Client: Which surface of the target does this minibinder cover?

Consultant: It lies over a proline-rich, acidic loop of a WxL domain-containing protein from Lactobacillales, and over a neighboring glycine turn flanked by valines. All structures and outcomes here are predictions from modeled complexes, not measurements.

Client: The target sequence is: MLRKNLSIALVATTVLGMGATTRMASAVEYNGATNATTDVQAEIKLPDSTEIEIPPVDPENPVPPEIETNPDLGDGLAINYVSDLNFGTADFNQTAGQTLVANPDSVGGVEFPNMVTITDIRNEDTRNGWELTVTQDADLFSGGIIKMNPTVNQANTNGVTAATQLSLNNQAQRFASANNSNPGQAGTTSIGMGEVSLEIPAGTGVGSYDSTLTWNLVDGPVAPPV

The starting binder, 91 residues long, is: GRPLTAEDFRLLRRLERELRRAEREYEEVMRRIDPDSEAGKKLEVRYNFLKHILRKFDKYVRLYGADFFEKVFNKNKALFYEALEEARAAL

Predicted structure:
């Protein structure tokens, strides 16, 4: 760029000017005859969501590959999967309360534990914990209480902690959190809901009941468990 | 996770032979059954899941051991053959 050629048809040799240089072939820095410094570069890209392997909560019951997962990995912190809960049916009972246990999750008849899967594959500069909460948006019926006992597989090394026990209500309840800023803690973690129960008071009326759960994943450091 | 041993590789080869036998029986039935039938869908899911489990051999054996993996594989092999017999009855 330092000299103008007279013709476009001419092969131009660009002459580098003082104070502005572009390294064309090398980032090597030589420190005398016997020492040099070279550059190394690498990039790790965000995978397609379909490339994320969903780990089992219970390794005896692997997750079937046909589950429908969240296609959106965001910036590398995302909810991959959440099981729907199905308590089945109970008979009417006027005099005694009852407890239903949620059916296992299933795809095509292949059963696995009800669970939530979280991916956190952010780089070390940005990976600094997360909190997952669950809210029951409306009561199923008066005195109907859903309880969960979240669990994490002991083989998990991603810094995830499950809550010890939850009773769901219309306030956000911590389901799990992570302290995962250390090297090697990037990954995908499945958290089991444990045995999920629904308490049904005596005299609860005949009907079909449904509600929704809202799951919310928040980036950021969390206080250690008490 | 522990390294795989020669004994682990011998187990893998045996289970691969068992999967190939299951595949042949699966294909024989699937050529005759309506794949969209209840029995056809169930059989296909069970075959694909058994195949999926064997693909996890390396990871599972390193984490949980060969005996544990074989237990999981054999449980699902039994469920596959149960679905296979149901599909044959539907022909």
């Amino acid at each position: 760029m330092l000299r103008k050629n007279l013709s476009i048809a001419l092969v131009a040799t660009t002459v580098l000017g003082m104070g502005a240089t572009t390294r064309m072939a090398s980032a090597v820095e030589y420190n005398g005859a016997t020492n040099a410094t070279t550059d190394v570069q690498a990039e790790i890209k965000l995978p397609d969501s379909t490339e994320i392997e969903i780990p089992p909560v219970d390794p005896e019951n692997p997750v079937p590959p046909e589950i429908e997962t969240n296609p959106d990995l965001g910036d590398g912190l995302a909810i991959n999967y959440v099981s729907d809960l199905n308590f089945g049916t109970a008979d009417f009972n006027q005099t005694a309360g009852q407890t239903l246990v949620a059916n296992p999750d299933s795809v095509g008849g292949v059963e696995f534990p009800n669970m939530v899967t979280i991916t956190d594959i952010r780089n070390e500069d940005t990976r600094n914990g997360w909190e997952l909460t669950v809210t029951q948006d409306a009561d199923l019926f008066s005195g109907g209480i859903i309880k969960m006992n979240p669990t994490v597989n002991q083989a998990n090394t991603n810094g995830v902690t499950a809550a010890t026990q939850l009773s769901l209500n219309n306030q956000a309840q911590r389901f799990a959190s992570a302290n995962n800023s250390n090297p090697g803690q990037a990954g995908t973690t499945s958290i089991g809901m444990g045995e999920v129960s629904l308490e049904i008071p005596a005299g609860t009326g005949v009907g079909s009941y449904d509600s929704t759960l809202t799951w919310n994943l928040v980036d950021g450091p969390v206080a250690p468990p008490v | 996770g522990r390294p795989l041993t020669a004994e682990d590789f011998r187990l893998l080869r045996r289970l691969e032979r068992e999967l190939r036998r299951a595949e042949r029986e699966y294909e024989e039935v699937m050529r005759r059954i309506d794949p969209d039938s209840e029995a056809g869908k169930k059989l296909e899911v069970r075959y694909n899941f058994l195949k999926h489990i064997l693909r996890k051999f390396d990871k599972y054996v390193r984490l949980y051991g060969a005996d544990f993996f074989e237990k999981v594989f054999n449980k699902n092999k039994a469920l596959f053959y149960e679905a296979l017999e149901e599909a044959r009855a539907a022909l």

How do they meet?

Consultant: The binder's second helix runs along the target loop, from Glu53 to Pro65, and reaches the turn at Gly108 and Gly109. Its third helix meets the target from Pro59 to Pro62. Each round makes substitutions in the best binder so far, the parent sequence, and is judged against it.

Client: The first round changes His52 to Tyr, in the second helix. What happens?

Consultant: Predicted binding is improved, and Tyr52 is kept. Histidine rests against target Pro65 and hydrogen bonds to the backbone of target Val63. Tyrosine gives up that bond but stays on the proline, so a larger ring may simply suit this spot better.

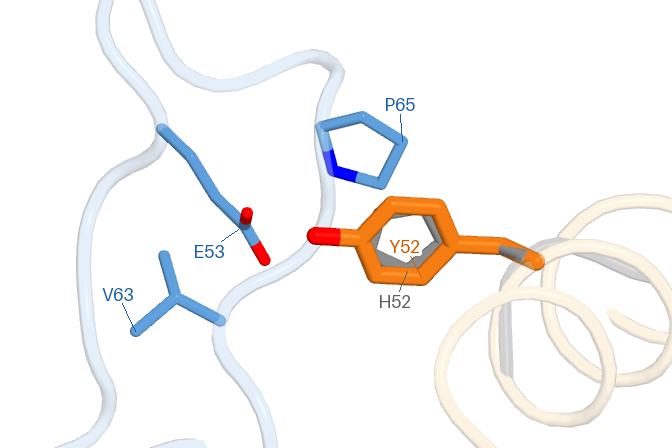
His52 to Tyr near target Glu53, Val63 and Pro65, with the old side chain gray, the new one orange and target residues blue. Dashes in these pictures mark polar contacts in a single prediction; only those that persist from model to model count as bonds in the text.

Client: What about Val45 to Phe with Asn76 to Tyr?

Consultant: The pair is expected to enhance affinity, and both enter the parent sequence. In the second helix, Val45 touches only target Gly108, whereas phenylalanine also spreads over Pro64, Glu66, Val107 and Val110. In the third, Tyr76 leans on target Pro62, where asparagine has no lasting contact. Binder Phe49 gains target Pro65 and binder Ile53 gains target Pro62, although binder Arg46 loses its hydrogen bond to the target's Gly109 backbone. Broader packing probably explains the gain, but neither substitution can take sole credit.

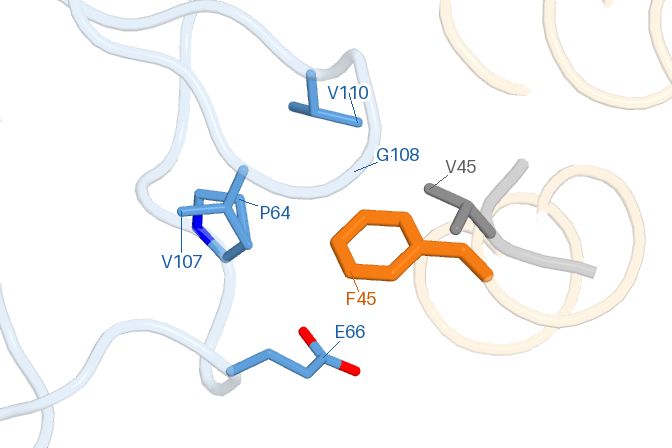
Val45 to Phe, with target Pro64, Glu66, Val107, Gly108 and Val110.

Client: And Lys75 to Arg with Tyr76 to Phe, both in the third helix?

Consultant: The predicted effect is negative, so the parent sequence stands. Like lysine, arginine hydrogen bonds to the target's Glu60 backbone and Asn61, and phenylalanine still covers target Pro62. These contacts do not explain the decline.

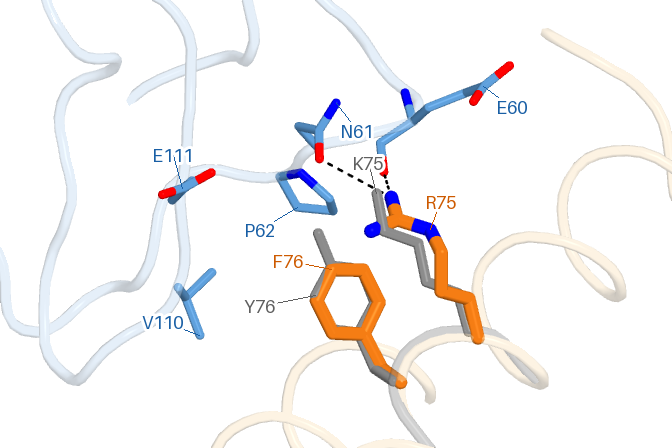
Lys75 to Arg and Tyr76 to Phe, with target Glu60, Asn61, Pro62, Val110 and Glu111.

Client: How does Lys75 to Leu fare alone?

Consultant: It is predicted to be strongly deleterious. Leucine's side chain cannot donate hydrogen bonds, and it makes no stable contact. Binder Tyr76 picks up the bonds to target Glu60 and Asn61, apparently without compensating. This suggests that lysine's charged tip matters against the acidic loop.

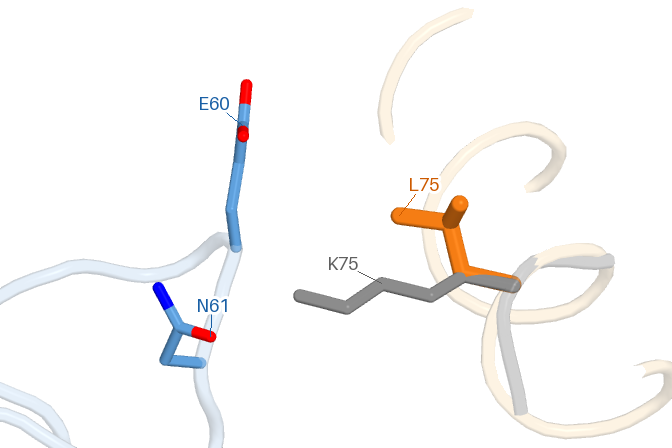
Lys75 to Leu, with target Glu60 and Asn61.

Client: What comes of Lys71 to Tyr with Lys75 to Asp?

Consultant: Predicted binding is sharply reduced, and neither is retained. Lys71, also in the third helix, forms a salt bridge with target Glu60, which tyrosine merely lies against. Asp75 loses the hydrogen bonds to target Glu60 and Asn61. Removing positive charges and adding a negative one probably suits this acidic patch poorly.

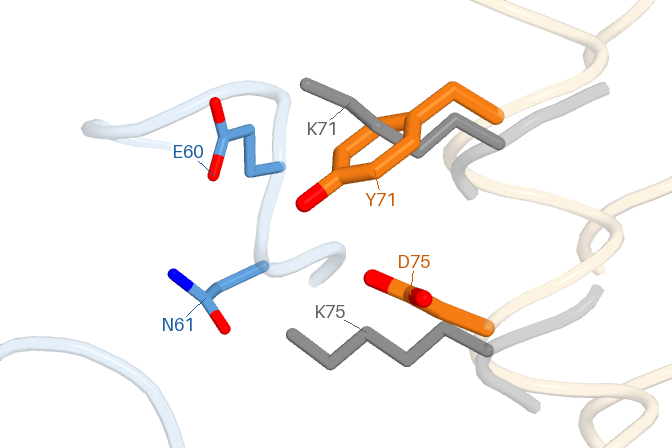
Lys71 to Tyr and Lys75 to Asp, with target Glu60 and Asn61.

Client: The next round takes Phe45 to Arg and Val72 to Asn.

Consultant: That variant is far inferior by the score. In the parent sequence, Phe45 spans the target's loop and turn, while Val72 in the third helix sits on target Pro62. The variant cannot be placed reliably on the target, so its contacts are unknown. Putting polar groups at largely nonpolar contacts is a plausible cause.

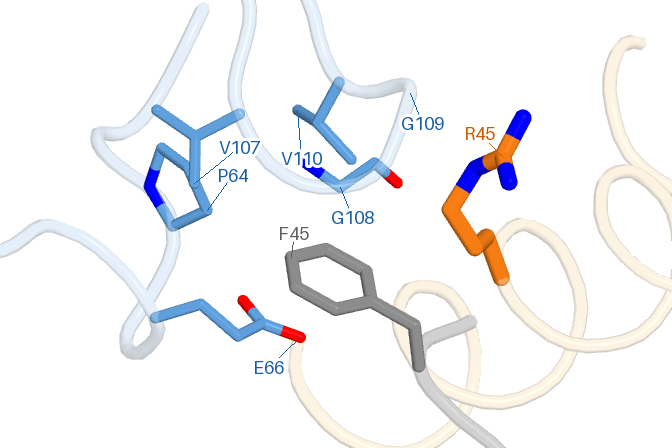
Phe45 to Arg, with target Pro64, Glu66 and Val107 through Val110.

Client: What does Tyr52 to Phe do?

Consultant: It is predicted to be neutral, and tyrosine stays. In the current parent sequence, Tyr52 also hydrogen bonds to target Glu53. Phenylalanine loses that bond but holds on to target Pro65, while binder Tyr76 gains bonds to target Glu60 and Asn61. The ring seems to matter more than its hydroxyl.

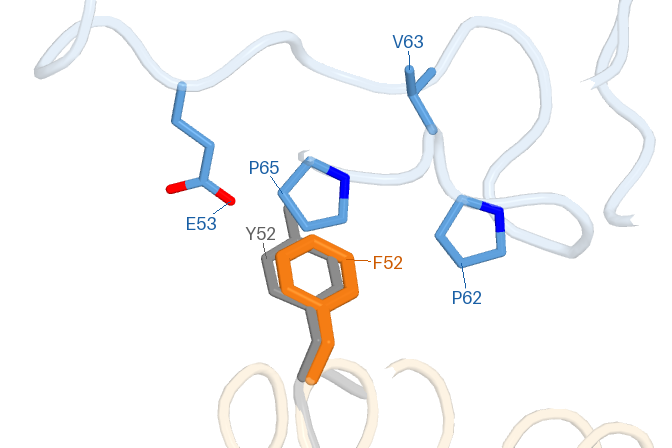
Tyr52 to Phe, with target Glu53, Pro62, Val63 and Pro65.

Client: And Arg46 to Ile with Lys56 to Gln, both in the second helix?

Consultant: The predicted effect is positive, and both are carried forward. Arginine only grazes target Gly109, whereas isoleucine settles against it. Glutamine gives up lysine's packing and salt bridge with target Glu53, leaving a marginal contact, and binder Tyr64 loses a hydrogen bond to target Asn153. Glycine leaves its backbone open to close packing, which may outweigh those losses, though the round does not separate the substitutions.

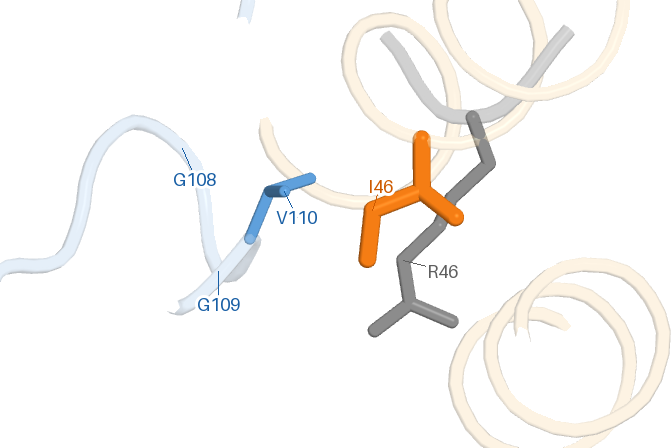
Arg46 to Ile, with target Gly108, Gly109 and Val110.

Client: What if Phe49 goes to Tyr, in the same helix?

Consultant: This is expected to reduce affinity, so Phe49 remains. Phenylalanine nestles among target Pro62, Pro64, Pro65 and Val110. Tyrosine adds a hydrogen bond to the Pro62 backbone but leaves Pro65. Binder Ile53 and Tyr76 both come off target Pro62, and binder Lys75 loses its bond to the target's Glu60 backbone, although Tyr76 gains one to target Asn61. Accommodating the hydroxyl appears to disturb the surrounding fit.

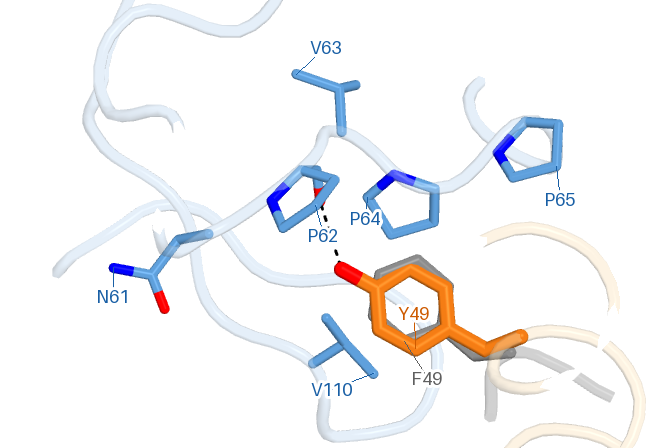
Phe49 to Tyr, with target Asn61 through Pro65 and Val110.

Client: How about Lys59 to Arg with Lys75 to Glu?

Consultant: Predicted binding is greatly reduced, and both are discarded. Binder Lys59, in the second helix, forms a salt bridge with target Glu53, while arginine only brushes target Pro56. Glu75 replaces lysine's hydrogen bonds with a negative charge close to target Glu60. Repulsion and the lost bonds probably outweigh binder Tyr64's added contacts with target Asn153 and Ala155.

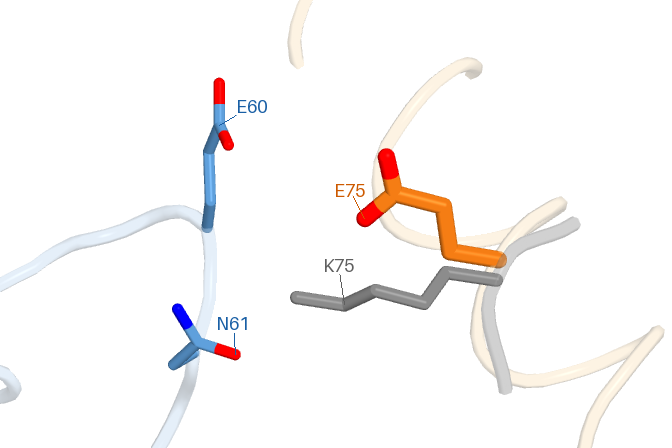
Lys75 to Glu, with target Glu60 and Asn61.

Client: What follows from Tyr52 to Lys with Lys75 to Ser?

Consultant: The predicted effect is strongly negative. The parent sequence, which stays, has a ring on target Pro65 and a lysine reaching target Glu60 and Asn61. The variant's modeled arrangement is too uncertain to read, so I can only infer that a flexible charged chain and a short serine are poor replacements.

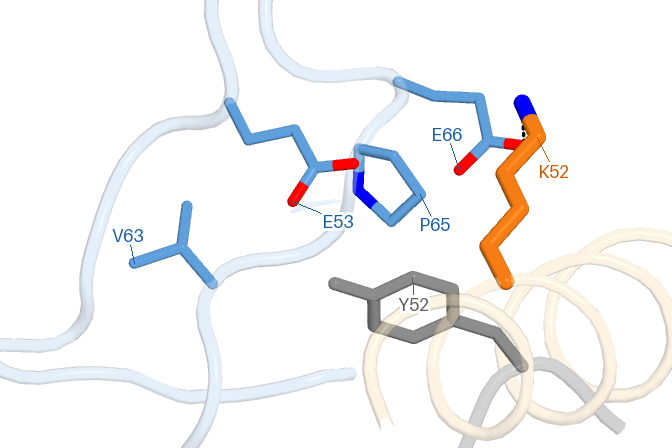
Tyr52 to Lys, with target Glu53, Val63, Pro65 and Glu66.

Client: And Phe45 to Thr with Tyr76 to Glu?

Consultant: Together they are expected to reduce affinity greatly, and neither is kept. Threonine retains only target Gly108 from phenylalanine's broad footprint. Glutamate abandons target Pro62 and just reaches Glu60, another acid. Binder Tyr64 gains target Ala155, but the lost aromatic packing likely dominates.

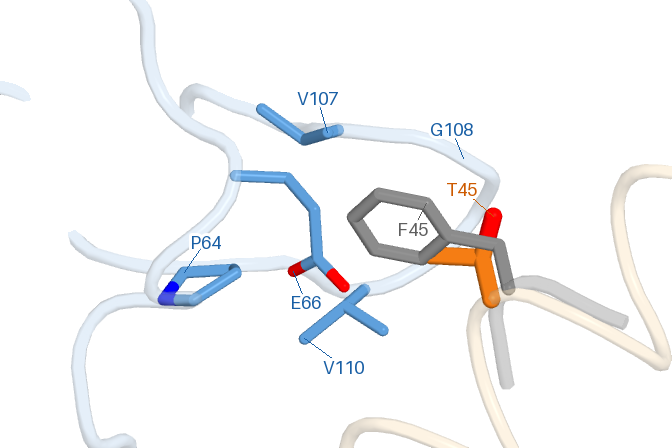
Phe45 to Thr, with target Pro64, Glu66, Val107, Gly108 and Val110.

Client: What about Phe45 to Ile by itself?

Consultant: It is inferior by the score, so phenylalanine stays. Isoleucine keeps target Val107 and Gly108 but misses Pro64, Glu66 and Val110. With this position isolated, being hydrophobic looks insufficient: spanning loop and turn seems to take the ring's reach.

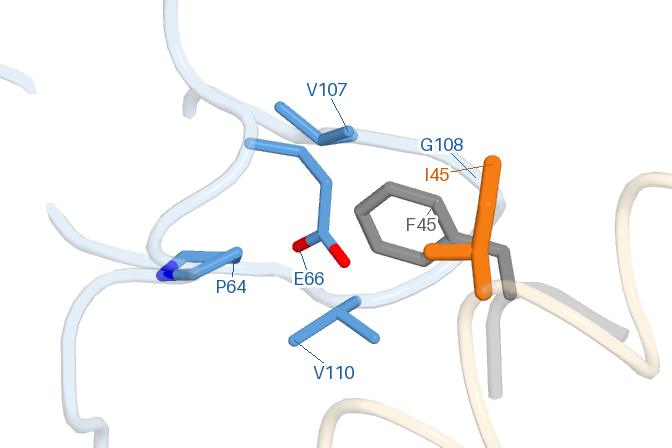
Phe45 to Ile, with target Pro64, Glu66, Val107, Gly108 and Val110.

Client: How do Leu63 to Ala and Asp67 to Glu fare together?

Consultant: Predicted binding is essentially unchanged, and the parent sequence is retained. These positions, in the second and third helices respectively, have no persistent contact with the target before or after, which fits the result.

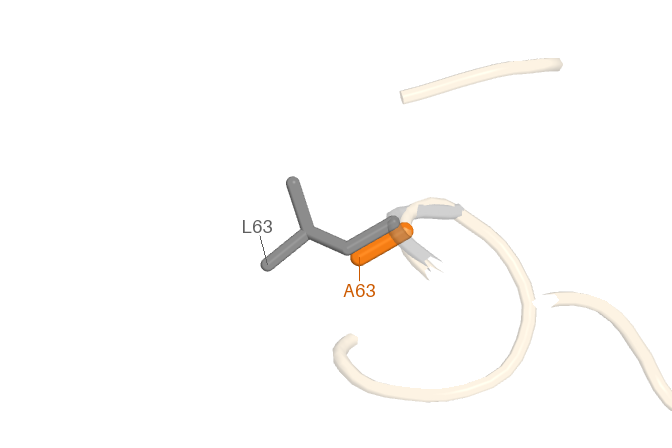
Leu63 to Ala, with no target residue near enough to draw.

Client: And Tyr64 to Ala with Lys71 to Ser?

Consultant: The pair is predicted to be deleterious and is dropped. Binder Tyr64, in the second helix, rests on target Pro59, and Lys71 pairs with target Glu60. Neither short replacement maintains contact, so either loss, or both, could be responsible.

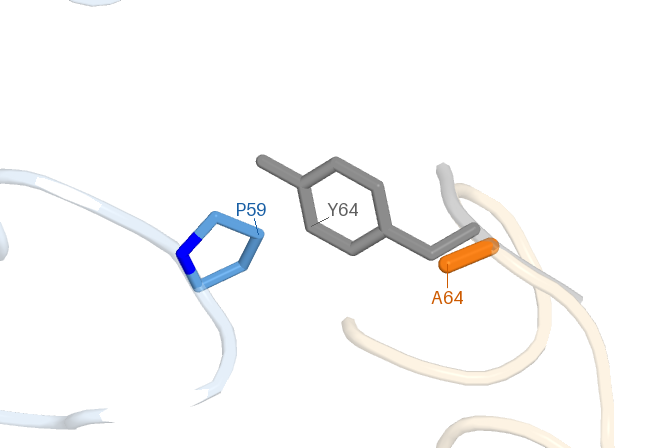
Tyr64 to Ala, with target Pro59.

Client: What does Ile46 to Met do?

Consultant: The predicted effect is negligible, so isoleucine stays. Methionine lies against target Val110 instead of Gly109. Binder Gln56 gains a hydrogen bond to target Glu53, and binder Tyr64 picks up target Asn153 and Ala155, without a net benefit. Either nonpolar side chain seems acceptable here.

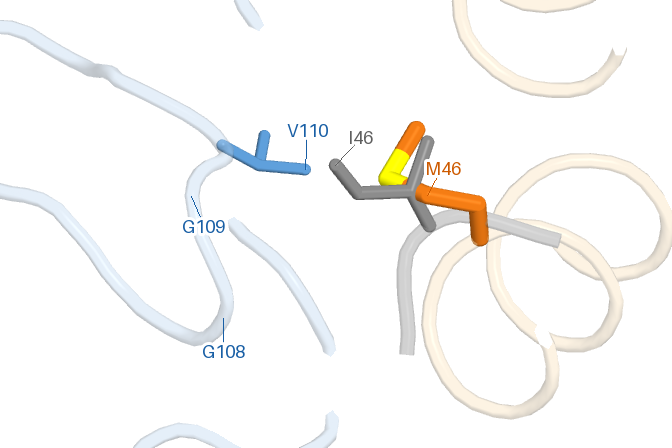
Ile46 to Met, with target Gly108, Gly109 and Val110.

Client: Which design comes out best overall?

Consultant: The one combining Val45 to Phe, Arg46 to Ile, His52 to Tyr, Lys56 to Gln and Asn76 to Tyr. It is far superior to the start by the score, and its interface is predicted with confidence.

Its sequence is: GRPLTAEDFRLLRRLERELRRAEREYEEVMRRIDPDSEAGKKLEFIYNFLKYILRQFDKYVRLYGADFFEKVFNKYKALFYEALEEARAAL

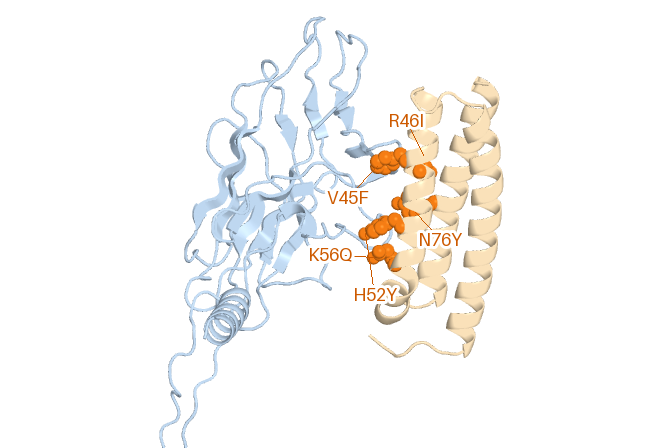
The final complex, with the target pale blue, the binder pale orange and side chains that differ from the start as orange spheres.

Client: So what does this target want from a binder?

Consultant: The predictions favor aromatic rings against its prolines and valines: binder Phe45 spanning loop and turn, Phe49 among the prolines, and Tyr or Phe at 52 on target Pro65. Ile or Met at binder position 46 suits the turn. In the best model, binder Ile53, Val72 and Tyr76 surround target Pro62, while binder Tyr60, Tyr64 and Phe68 cover target Pro59, though their individual contributions are not isolated.

On the acidic side, the predictions favor binder Lys75 for its bonds to target Glu60 and Asn61. Every variant replacing it fares worse, although only leucine is tried alone. Binder Lys71 and Lys59 supply salt bridges to target Glu60 and Glu53 respectively, with support only from paired substitutions. The predictions argue against smaller or polar side chains at binder position 45, a hydroxyl on the ring at 49, and acidic residues facing target Glu60.